Biochemist: A histidine on a strand, flanked by helices and loops, marks this site on a PTS EIIA type-2 domain-containing protein from Bacillota.

The target sequence is MIDERLIILDSSLSSKSEVLHYLAEQTKGVGYLGNVERYLMTVNEREKEFSTAIGHSVSIPHGKSQEVLQPFICFIRTLQKIPWDQIENEVDLIFLLGIPEKQKGTLHLKILAEISKKLLDESFREQLAVGNKETILKQLYQIENNVINH

The starting design, a 65-residue minibinder, is MSRRERRERALRRNLLLNFLIDGIRSGEGLTPAEERYMRRVVRLLAAGGIPPEEYEEEFRAAFLR

Predicted starting complex, target first:
Amino acid sequence: MIDERLIILDSSLSSKSEVLHYLAEQTKGVGYLGNVERYLMTVNEREKEFSTAIGHSVSIPHGKSQEVLQPFICFIRTLQKIPWDQIENEVDLIFLLGIPEKQKGTLHLKILAEISKKLLDESFREQLAVGNKETILKQLYQIENNVINH
Amino acid sequence: MSRRERRERALRRNLLLNFLIDGIRSGEGLTPAEERYMRRVVRLLAAGGIPPEEYEEEFRAAFLR
């Protein structure tokens, strides 16, 4: 689920489309994702139903797709605030989550719940904003462990 | 209520909305009537029509066990 190549810090990418495409291409490169465009269609469909911008400059775009070969979590911190949705929420701390199509909904909801528990913690949000890759990677491994063992 | 407290309440509400929407989208175990009811609840919550006290139990069940 976790790979250090899927954690991008201090990126100069400046639009939602650029960010999502870049993360999906990196995920394909590590072997967790098939067709990028088909996967991003599912991400965009979910985003249209209800924005995944949650406040504190954080968003959690995600998609369940046949193109997802195993569950994955990407994270990117951008140097610029990115307009995210129609009500003009801006973000610079962006996750991308992928769930395989044949996966039970309980795994999907468990991943969302475990990442949400971390996001409730102000210390975790500070680490996302200013932390290094090692610190953030360690936190994401904790999320993976909780999903597997709980 | 302070600015910090308002942001934390908004965060909790947005996380719960995303969780409920993904639960509805999964469709597992929901009748059409249950889905219509849950989508109505989501719309009311998103519009600010449900006080935090009325959804706190759902929040705890999802995130604070």
């Amino acid at each position: 689920m976790i790979d250090e190549r899927l954690i991008i810090l201090d990126s100069s990418l400046s639009s939602k489309s650029e960010v999502l495409h870049y993360l999906a291409e990196q995920t394909k490169g590590v072997g967790y994702l098939g067709n990028v465009e088909r996967y991003l269609m599912t991400v965009n469909e979910r985003e249209k139903e209800f924005s995944t911008a949650i406040g504190h400059s954080v968003s959690i775009p995600h998609g369940k797709s046949q193109e997802v070969l195993q569950p994955f979590i990407c994270f990117i911190r951008t140097l610029q605030k990115i307009p995210w949705d129609q009500i003009e929420n801006e973000v610079d701390l962006i996750f991308l989550l992928g769930i395989p199509e044949k996966q039970k909904g309980t795994l999907h909801l468990k991943i969302l719940a475990e990442i949400s528990k971390k996001l409730l913690d102000e210390s975790f949000r500070e680490q996302l904003a200013v932390g290094n890759k090692e610190t953030i990677l360690k936190q994401l491994y904790q999320i993976e462990n909780n999903v597997i063992n709980h | 209520m302070s600015r910090r407290e308002r942001r934390e309440r908004a965060l909790r509400r947005n996380l719960l909305l995303n969780f409920l929407i993904d639960g509805i989208r999964s469709g597992e175990g929901l009748t059409p009537a249950e889905e219509r009811y849950m989508r109505r609840v989501v719309r009311l919550l998103a519009a600010g029509g449900i006080p935090p006290e009325e959804y706190e139990e759902e929040f705890r069940a999802a995130f604070l066990r």

How does it sit?

Structural biologist: Its first helix lies across the site, bringing binder Asp22 to that histidine, target His62. Every structure and outcome here is computed, and nothing is measured. Each variant is compared with the reference, the best design so far. Changed residues are always the binder's, and the partners they touch are the target's.

Biochemist: Take Leu11Tyr/Ile21Gln. Leu11 rests against Ile54, His56 and Leu120, and Ile21 against Glu49 and Phe50.

Structural biologist: It scores far below the reference. Tyr11 hydrogen-bonds to the Leu119 backbone but leaves Leu120, while Gln21 holds nothing steadily. Losing nonpolar packing at either position could explain it.

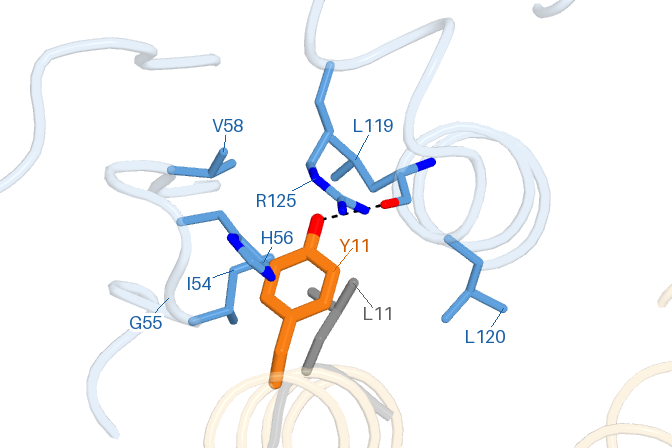
Leu11Tyr near target Ile54, His56 and Leu119, with the old side chain gray, the new one orange and target residues blue. The close-ups each come from a single predicted structure, whose polar contacts are dashed; only those that persist from model to model count as bonds in the text.

Biochemist: And Leu11Phe/Arg25Tyr? Arg25 pairs with Glu49, close to the like charge of target Arg46.

Structural biologist: This one comes in below the reference. Phe11 keeps the leucine's partners and adds Gly55 and Leu119, while Tyr25 trades the salt bridge for a hydrogen bond. The ring may fit less well, or the charge may be missed.

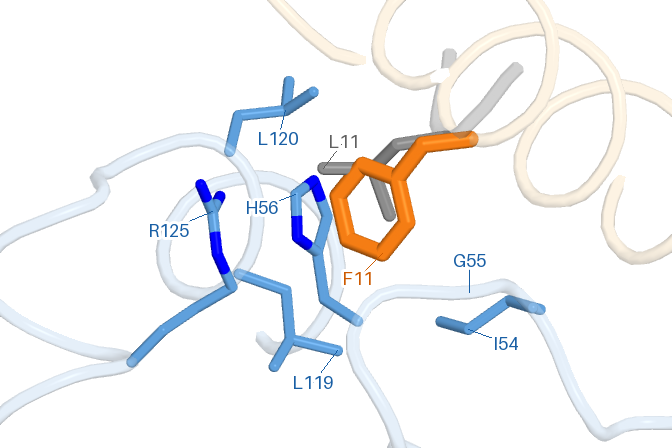
Leu11Phe among target Ile54, His56, Leu119 and Leu120.

Biochemist: What about Asn14Phe/Leu64Asp? Asn14 hydrogen-bonds to the Ile54 backbone, and Leu64 has no steady partner.

Structural biologist: The score falls far below. Phe14 meets Phe50 and Ile54, but its side chain cannot make that bond, which may leave a backbone group unsatisfied. Asp64 only grazes Lys117 and His150.

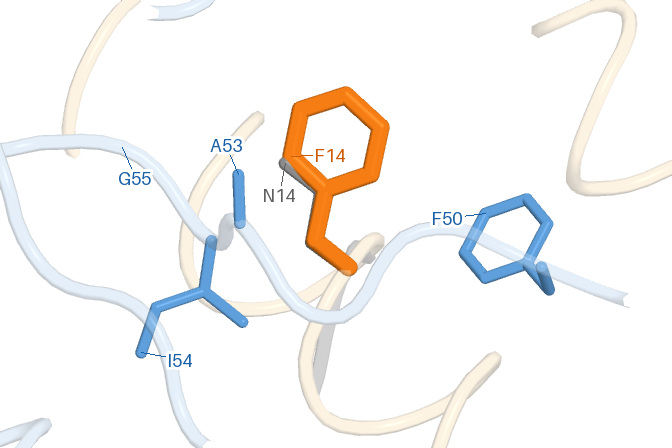
Asn14Phe beside target Phe50 and Ile54.

Biochemist: In Arg12Leu/Ser26Tyr/Arg39Asn, Arg12 brushes Leu120, Ser26 brushes Gly105, and Arg39 forms a salt bridge with Glu49. The result?

Structural biologist: It scores below the reference. Leu12 settles on Leu120, and Tyr26 on Lys64 and His108, but Asn39 lets go of the target. The lost bridge may outweigh the added packing.

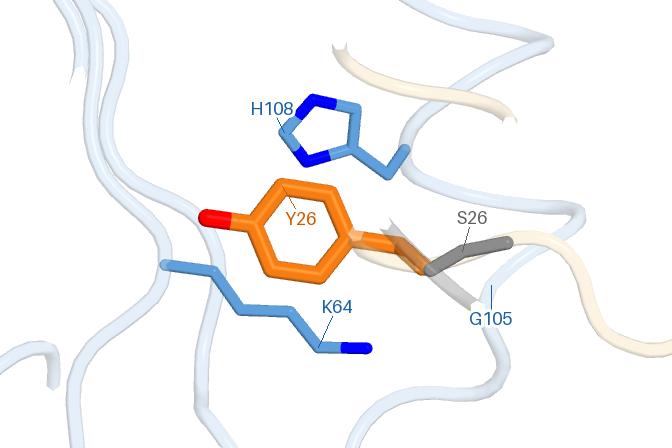
Ser26Tyr near target Lys64, Gly105 and His108.

Biochemist: How does Leu15Gln/Ile21Trp/Phe59Asp do? Leu15 sits on Ile54, Ser116 and Leu120, Ile21 on Glu49 and Phe50, and Phe59 on Leu120.

Structural biologist: Far below, and the binder cannot be placed reliably. Two nonpolar partners of target Leu120 turn polar, a plausible cause, though the bulky tryptophan could contribute.

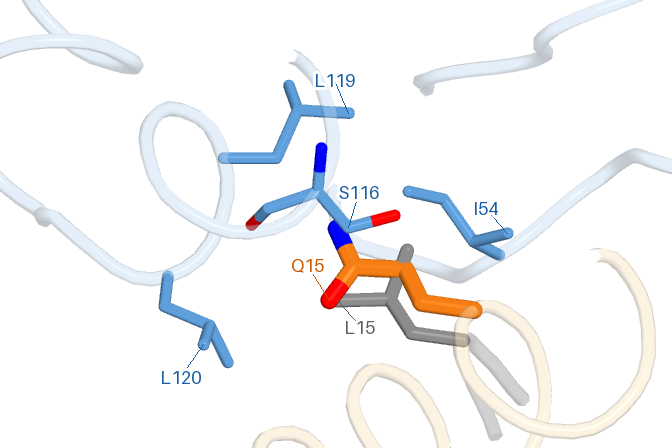
Leu15Gln near target Ile54, Ser116 and Leu120, with the variant overlaid on the earlier design's pose.

Biochemist: Consider Glu8Leu/Phe19Glu/Asp22Glu. Glu8 pairs with Arg125, and Phe19 covers Leu109 and Leu112. Asp22 forms a salt bridge with Arg46, hydrogen-bonds to His62 and touches His108 and Leu112.

Structural biologist: That lands far below the reference, with no trustworthy pose. Burying a carboxylate against two leucines is costly, so I suspect Phe19Glu, though it is not isolated.

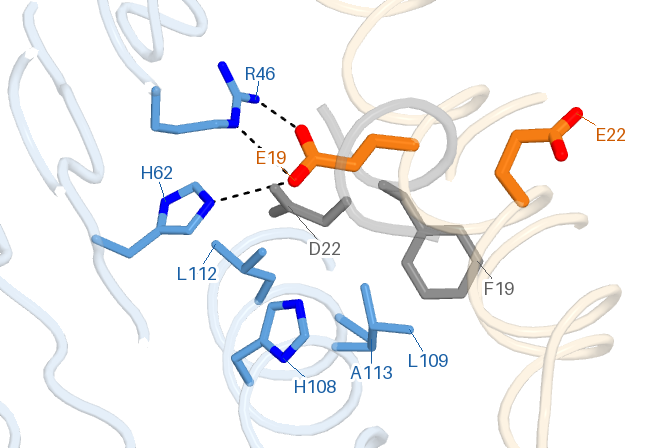
Phe19Glu and Asp22Glu near target Arg46, His62, Leu109 and Leu112.

Biochemist: And Leu17Pro/Phe59Leu, where Leu17 leans on Phe50 and Phe59 on Leu120?

Structural biologist: It scores far below, and its placement is uncertain. Proline lacks the amide hydrogen a helix needs, so it probably distorts the main contact helix.

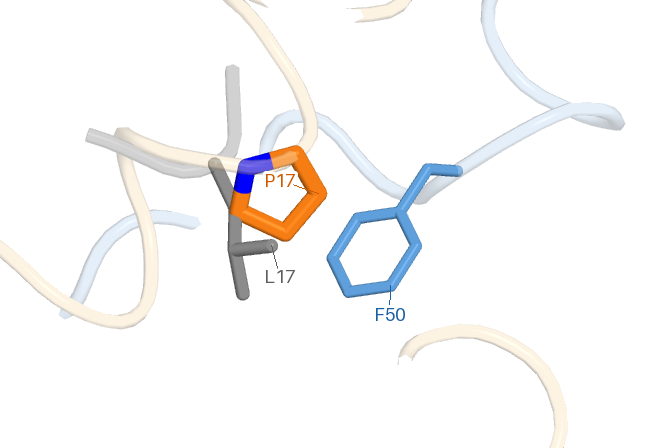
Leu17Pro beside target Phe50.

Biochemist: What of Leu11Met/Leu15Tyr/Gly23Trp? Both leucines touch Ile54 and Leu120, while Gly23 just reaches Leu109.

Structural biologist: The score is far below the reference's. Met11 keeps the old contacts and Trp23 lies on Leu109, but Tyr15 leaves Ile54 and Leu120, touching Ala113 and Ser116. Binder Glu8 loses its salt bridge and Asn14 its backbone bond, suggesting that the added bulk displaces the helix.

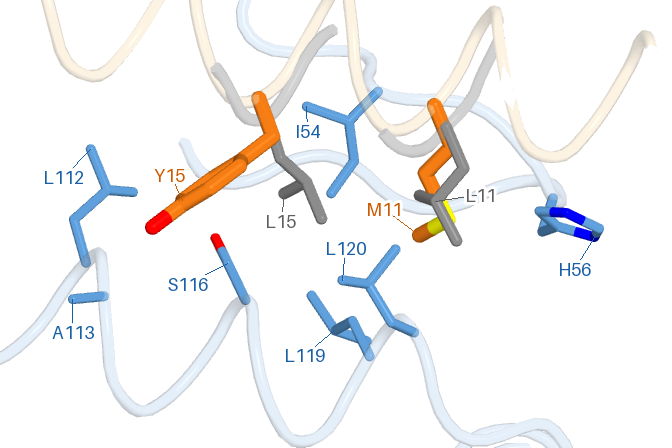
Leu11Met and Leu15Tyr near target Ile54, Ala113, Ser116 and Leu120.

Biochemist: Then Leu15Pro/Ala62Ile? Leu15 lies among Ile54, Ser116 and Leu120, and Ala62 skims Ala113.

Structural biologist: This scores far below, and the binder docks differently. Pro15 now meets Thr52, Ile54 and Ile60, and Ile62 has no stable contact. A proline within the helix likely disrupts the original fit.

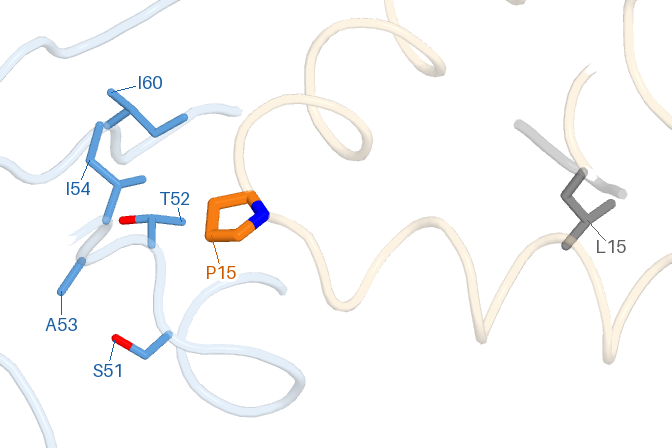
Leu15Pro near target Thr52, Ile54 and Ile60, with the old binder overlaid on the new pose.

Biochemist: What about Met38Ala/Ala46Lys/Ala62Val? Met38 has no steady partner, Ala46 grazes Phe50, and Ala62 grazes Ala113.

Structural biologist: It scores above the reference and replaces it, so all three changes carry forward. Lys46 lies against Phe50, and binder Asp22 gains a hydrogen bond to His108, while Ala38 and Val62 make no lasting target contact. Lysine's long hydrocarbon stem may suit the ring, but no change can be credited alone.

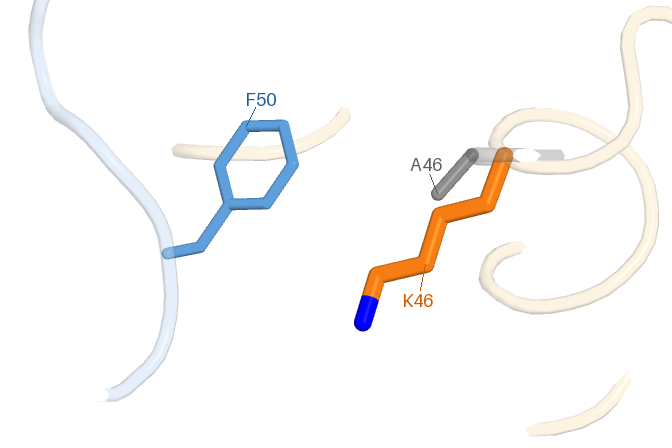
Ala46Lys beside target Phe50.

Biochemist: And Leu11Phe/Asn14Arg/Arg60Ala? Leu11 touches Ile54, His56 and Leu120, Asn14 bonds to the Ile54 backbone, and Arg60 rests on Lys117.

Structural biologist: Below the reference. Phe11 again adds Gly55 and Leu119, but Arg14 touches Ile54 without the hydrogen bond, and Ala60 loses contact. Binder Phe63 and Leu64 also leave Leu109, so the third helix may be less well seated.

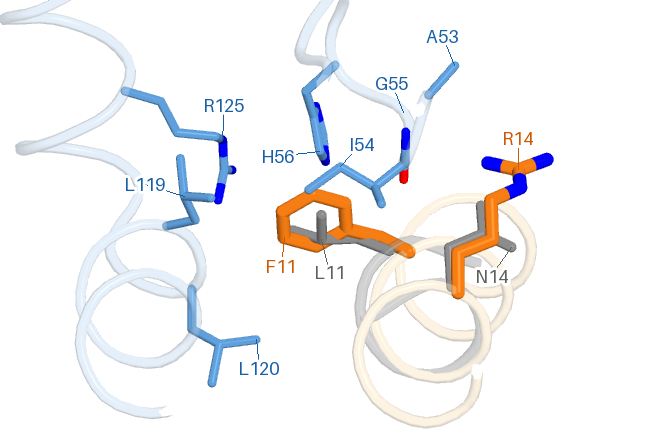
Leu11Phe and Asn14Arg near target Ile54, His56 and Leu120.

Biochemist: How about Leu17Ile/Ser26Phe? Leu17 contacts Phe50, and Ser26 scarcely reaches Gly105.

Structural biologist: The pair scores above, and both changes enter the new reference. Ile17 stays on Phe50, while Phe26 lies against Lys64 and His108. The ring plausibly covers surface that serine leaves open. Tyrosine reaches the same partners in a variant that scores below its reference, so the accompanying changes or the hydroxyl may matter.

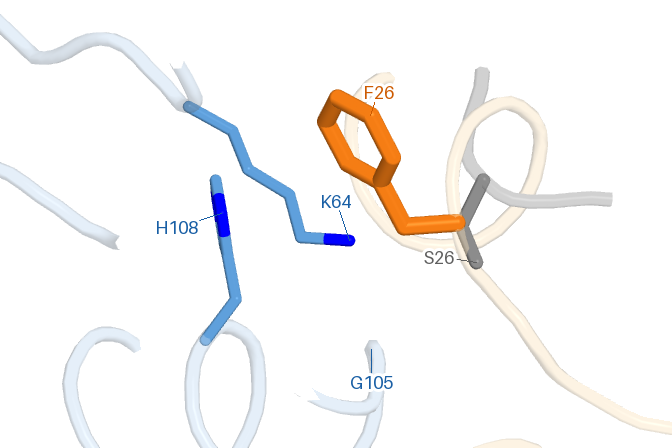
Ser26Phe near target Lys64, Gly105 and His108.

Biochemist: Take Arg7Asn/Ile21Ala/Phe26Asp. Arg7 brushes His56, Ile21 now spans Arg46, Glu49 and Phe50, and Phe26 covers Lys64 and His108.

Structural biologist: The score drops far below. Asn7 still brushes His56, Ala21 hardly reaches Glu49, and Asp26 hydrogen-bonds to His108 but leaves Lys64. One polar bond probably cannot replace two sizeable nonpolar side chains.

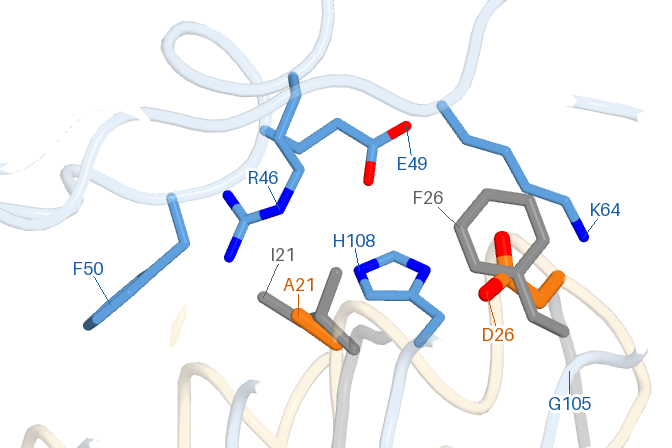
Phe26Asp and Ile21Ala near target Glu49, Phe50, Lys64 and His108.

Biochemist: And Phe26Leu/Arg60Gln/Phe63Asn? Phe26 sits on Lys64 and His108, Arg60 on Lys117, and Phe63 on Leu109.

Structural biologist: It finishes far below the reference. Leu26 keeps both partners and adds Gly105 and Leu109, but Gln60 only skims Lys117, Asn63 detaches, and binder Leu64 loses Leu109 and Lys110. That points toward a loosened third helix.

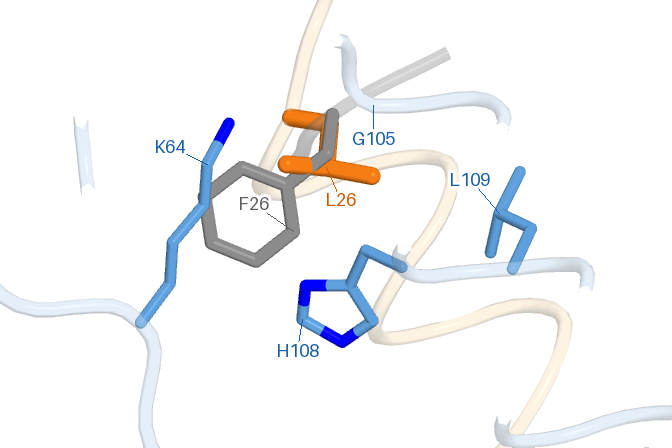
Phe26Leu among target Lys64, Gly105, His108 and Leu109.

Biochemist: What about Arg12Glu/Lys46Glu, with Arg12 on Leu120 and Lys46 on Phe50?

Structural biologist: It scores far below. Both glutamates keep those partners, though binder Asn18 leaves Thr52, so contacts explain little. The charge reversals may bring repulsion from target acids such as Glu49.

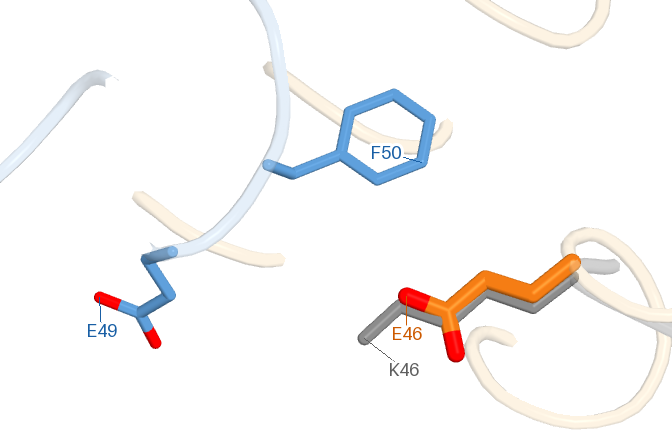
Lys46Glu near target Glu49 and Phe50.

Biochemist: In Arg4Gln/Asp22Glu/Glu28His, Arg4 pairs with Glu122, Asp22 bonds to Arg46, His62 and His108, and Glu28 touches Lys104 and bonds to the Gly105 backbone. The outcome?

Structural biologist: It scores about level with the reference, which stays. Glu22 keeps all the aspartate's contacts, while Gln4 and His28 lose theirs. Either acid seems to serve at 22, and those two outlying contacts look dispensable.

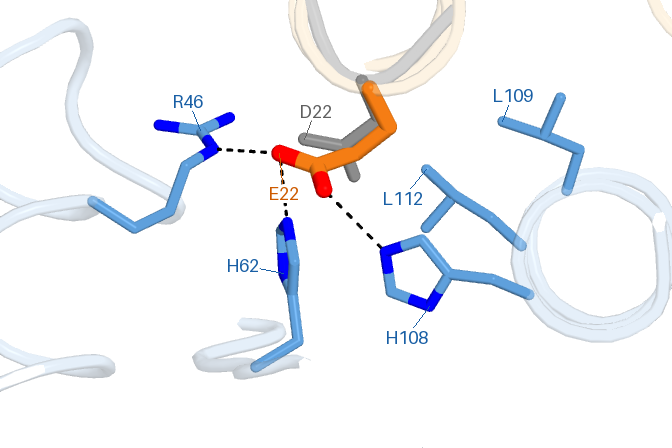
Asp22Glu among target Arg46, His62 and His108.

Biochemist: And Ile21Tyr/Asp22Gln/Lys46Tyr? Ile21 and Lys46 share Phe50, and Asp22 holds Arg46 and both histidines.

Structural biologist: That scores far below. Both tyrosines touch Phe50, and Tyr21 hydrogen-bonds to Glu49. Gln22 keeps His62 but loses Arg46 and His108, and binder Asn18 loses Ser51 and Thr52. The missing negative charge is a likely cause, though the rings may also crowd the site.

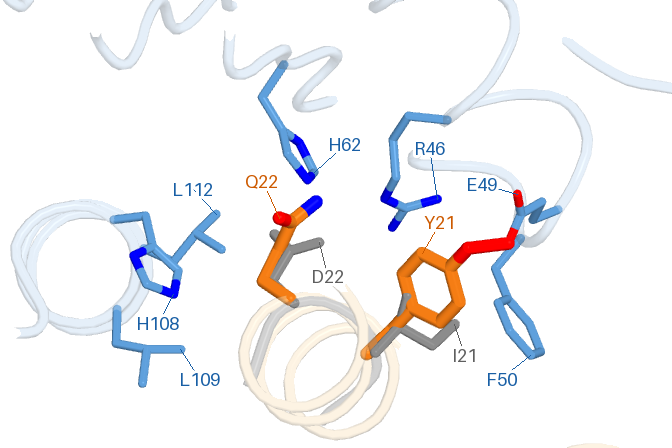
Asp22Gln and Ile21Tyr near target Arg46, Glu49, Phe50 and His62.

Biochemist: What about Leu15Glu/Asp22Glu/Leu64His? Leu15 touches Ile54, Ser116 and Leu120, Asp22 holds Arg46 and the histidines, and Leu64 rests on Leu109 and Lys110.

Structural biologist: Far below, with no dependable pose. Since Glu22 is tolerated in another variant, suspicion falls on the other changes, especially a charge at the nonpolar position 15.

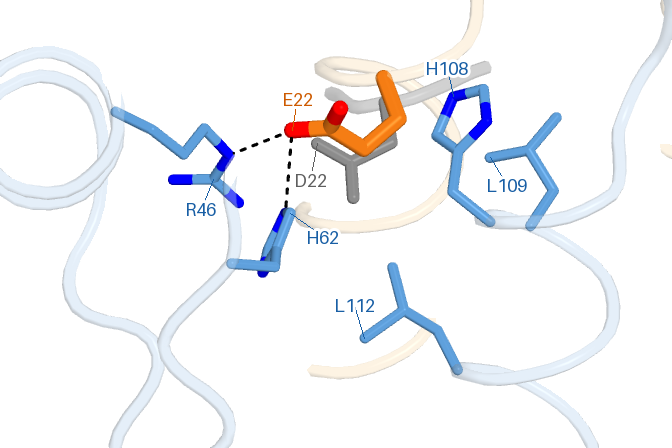
Asp22Glu near target Arg46, His62 and His108.

Biochemist: Which design is best overall?

Structural biologist: The one carrying Leu17Ile/Ser26Phe/Met38Ala/Ala46Lys/Ala62Val. It scores far above the start, with a confidently predicted interface.

Its sequence is MSRRERRERALRRNLLINFLIDGIRFGEGLTPAEERYARRVVRLLKAGGIPPEEYEEEFRAVFLR

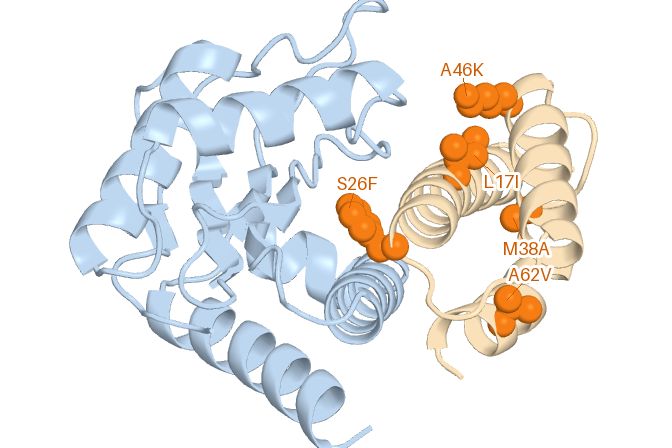
The whole final complex, with the target pale blue, the binder pale orange and side chains that differ from the start as orange spheres.

Biochemist: So what does this target want from a binder?

Structural biologist: The predictions favor an unbroken first helix with an acid at binder 22, facing target Arg46, His62 and His108. They favor leucines at 11 and 15 against Ile54 and Leu120, phenylalanine at 19 over Leu109 and Leu112, and isoleucines at 17 and 21 on Phe50. The best design also has phenylalanine at 26 against Lys64 and His108, and asparagines at 14 and 18 bonding to the target's loop backbone. Support comes from binder Arg25 pairing with Glu49, Lys46 on Phe50, and nonpolar residues at 63 and 64 on Leu109.

Because changes come in groups, each preference is an inference. The predictions argue against prolines in the first helix, rings at 11 or 15, polar replacements at 15, 19 or 21, a neutral residue at 22, and acids at 12 and 46 together.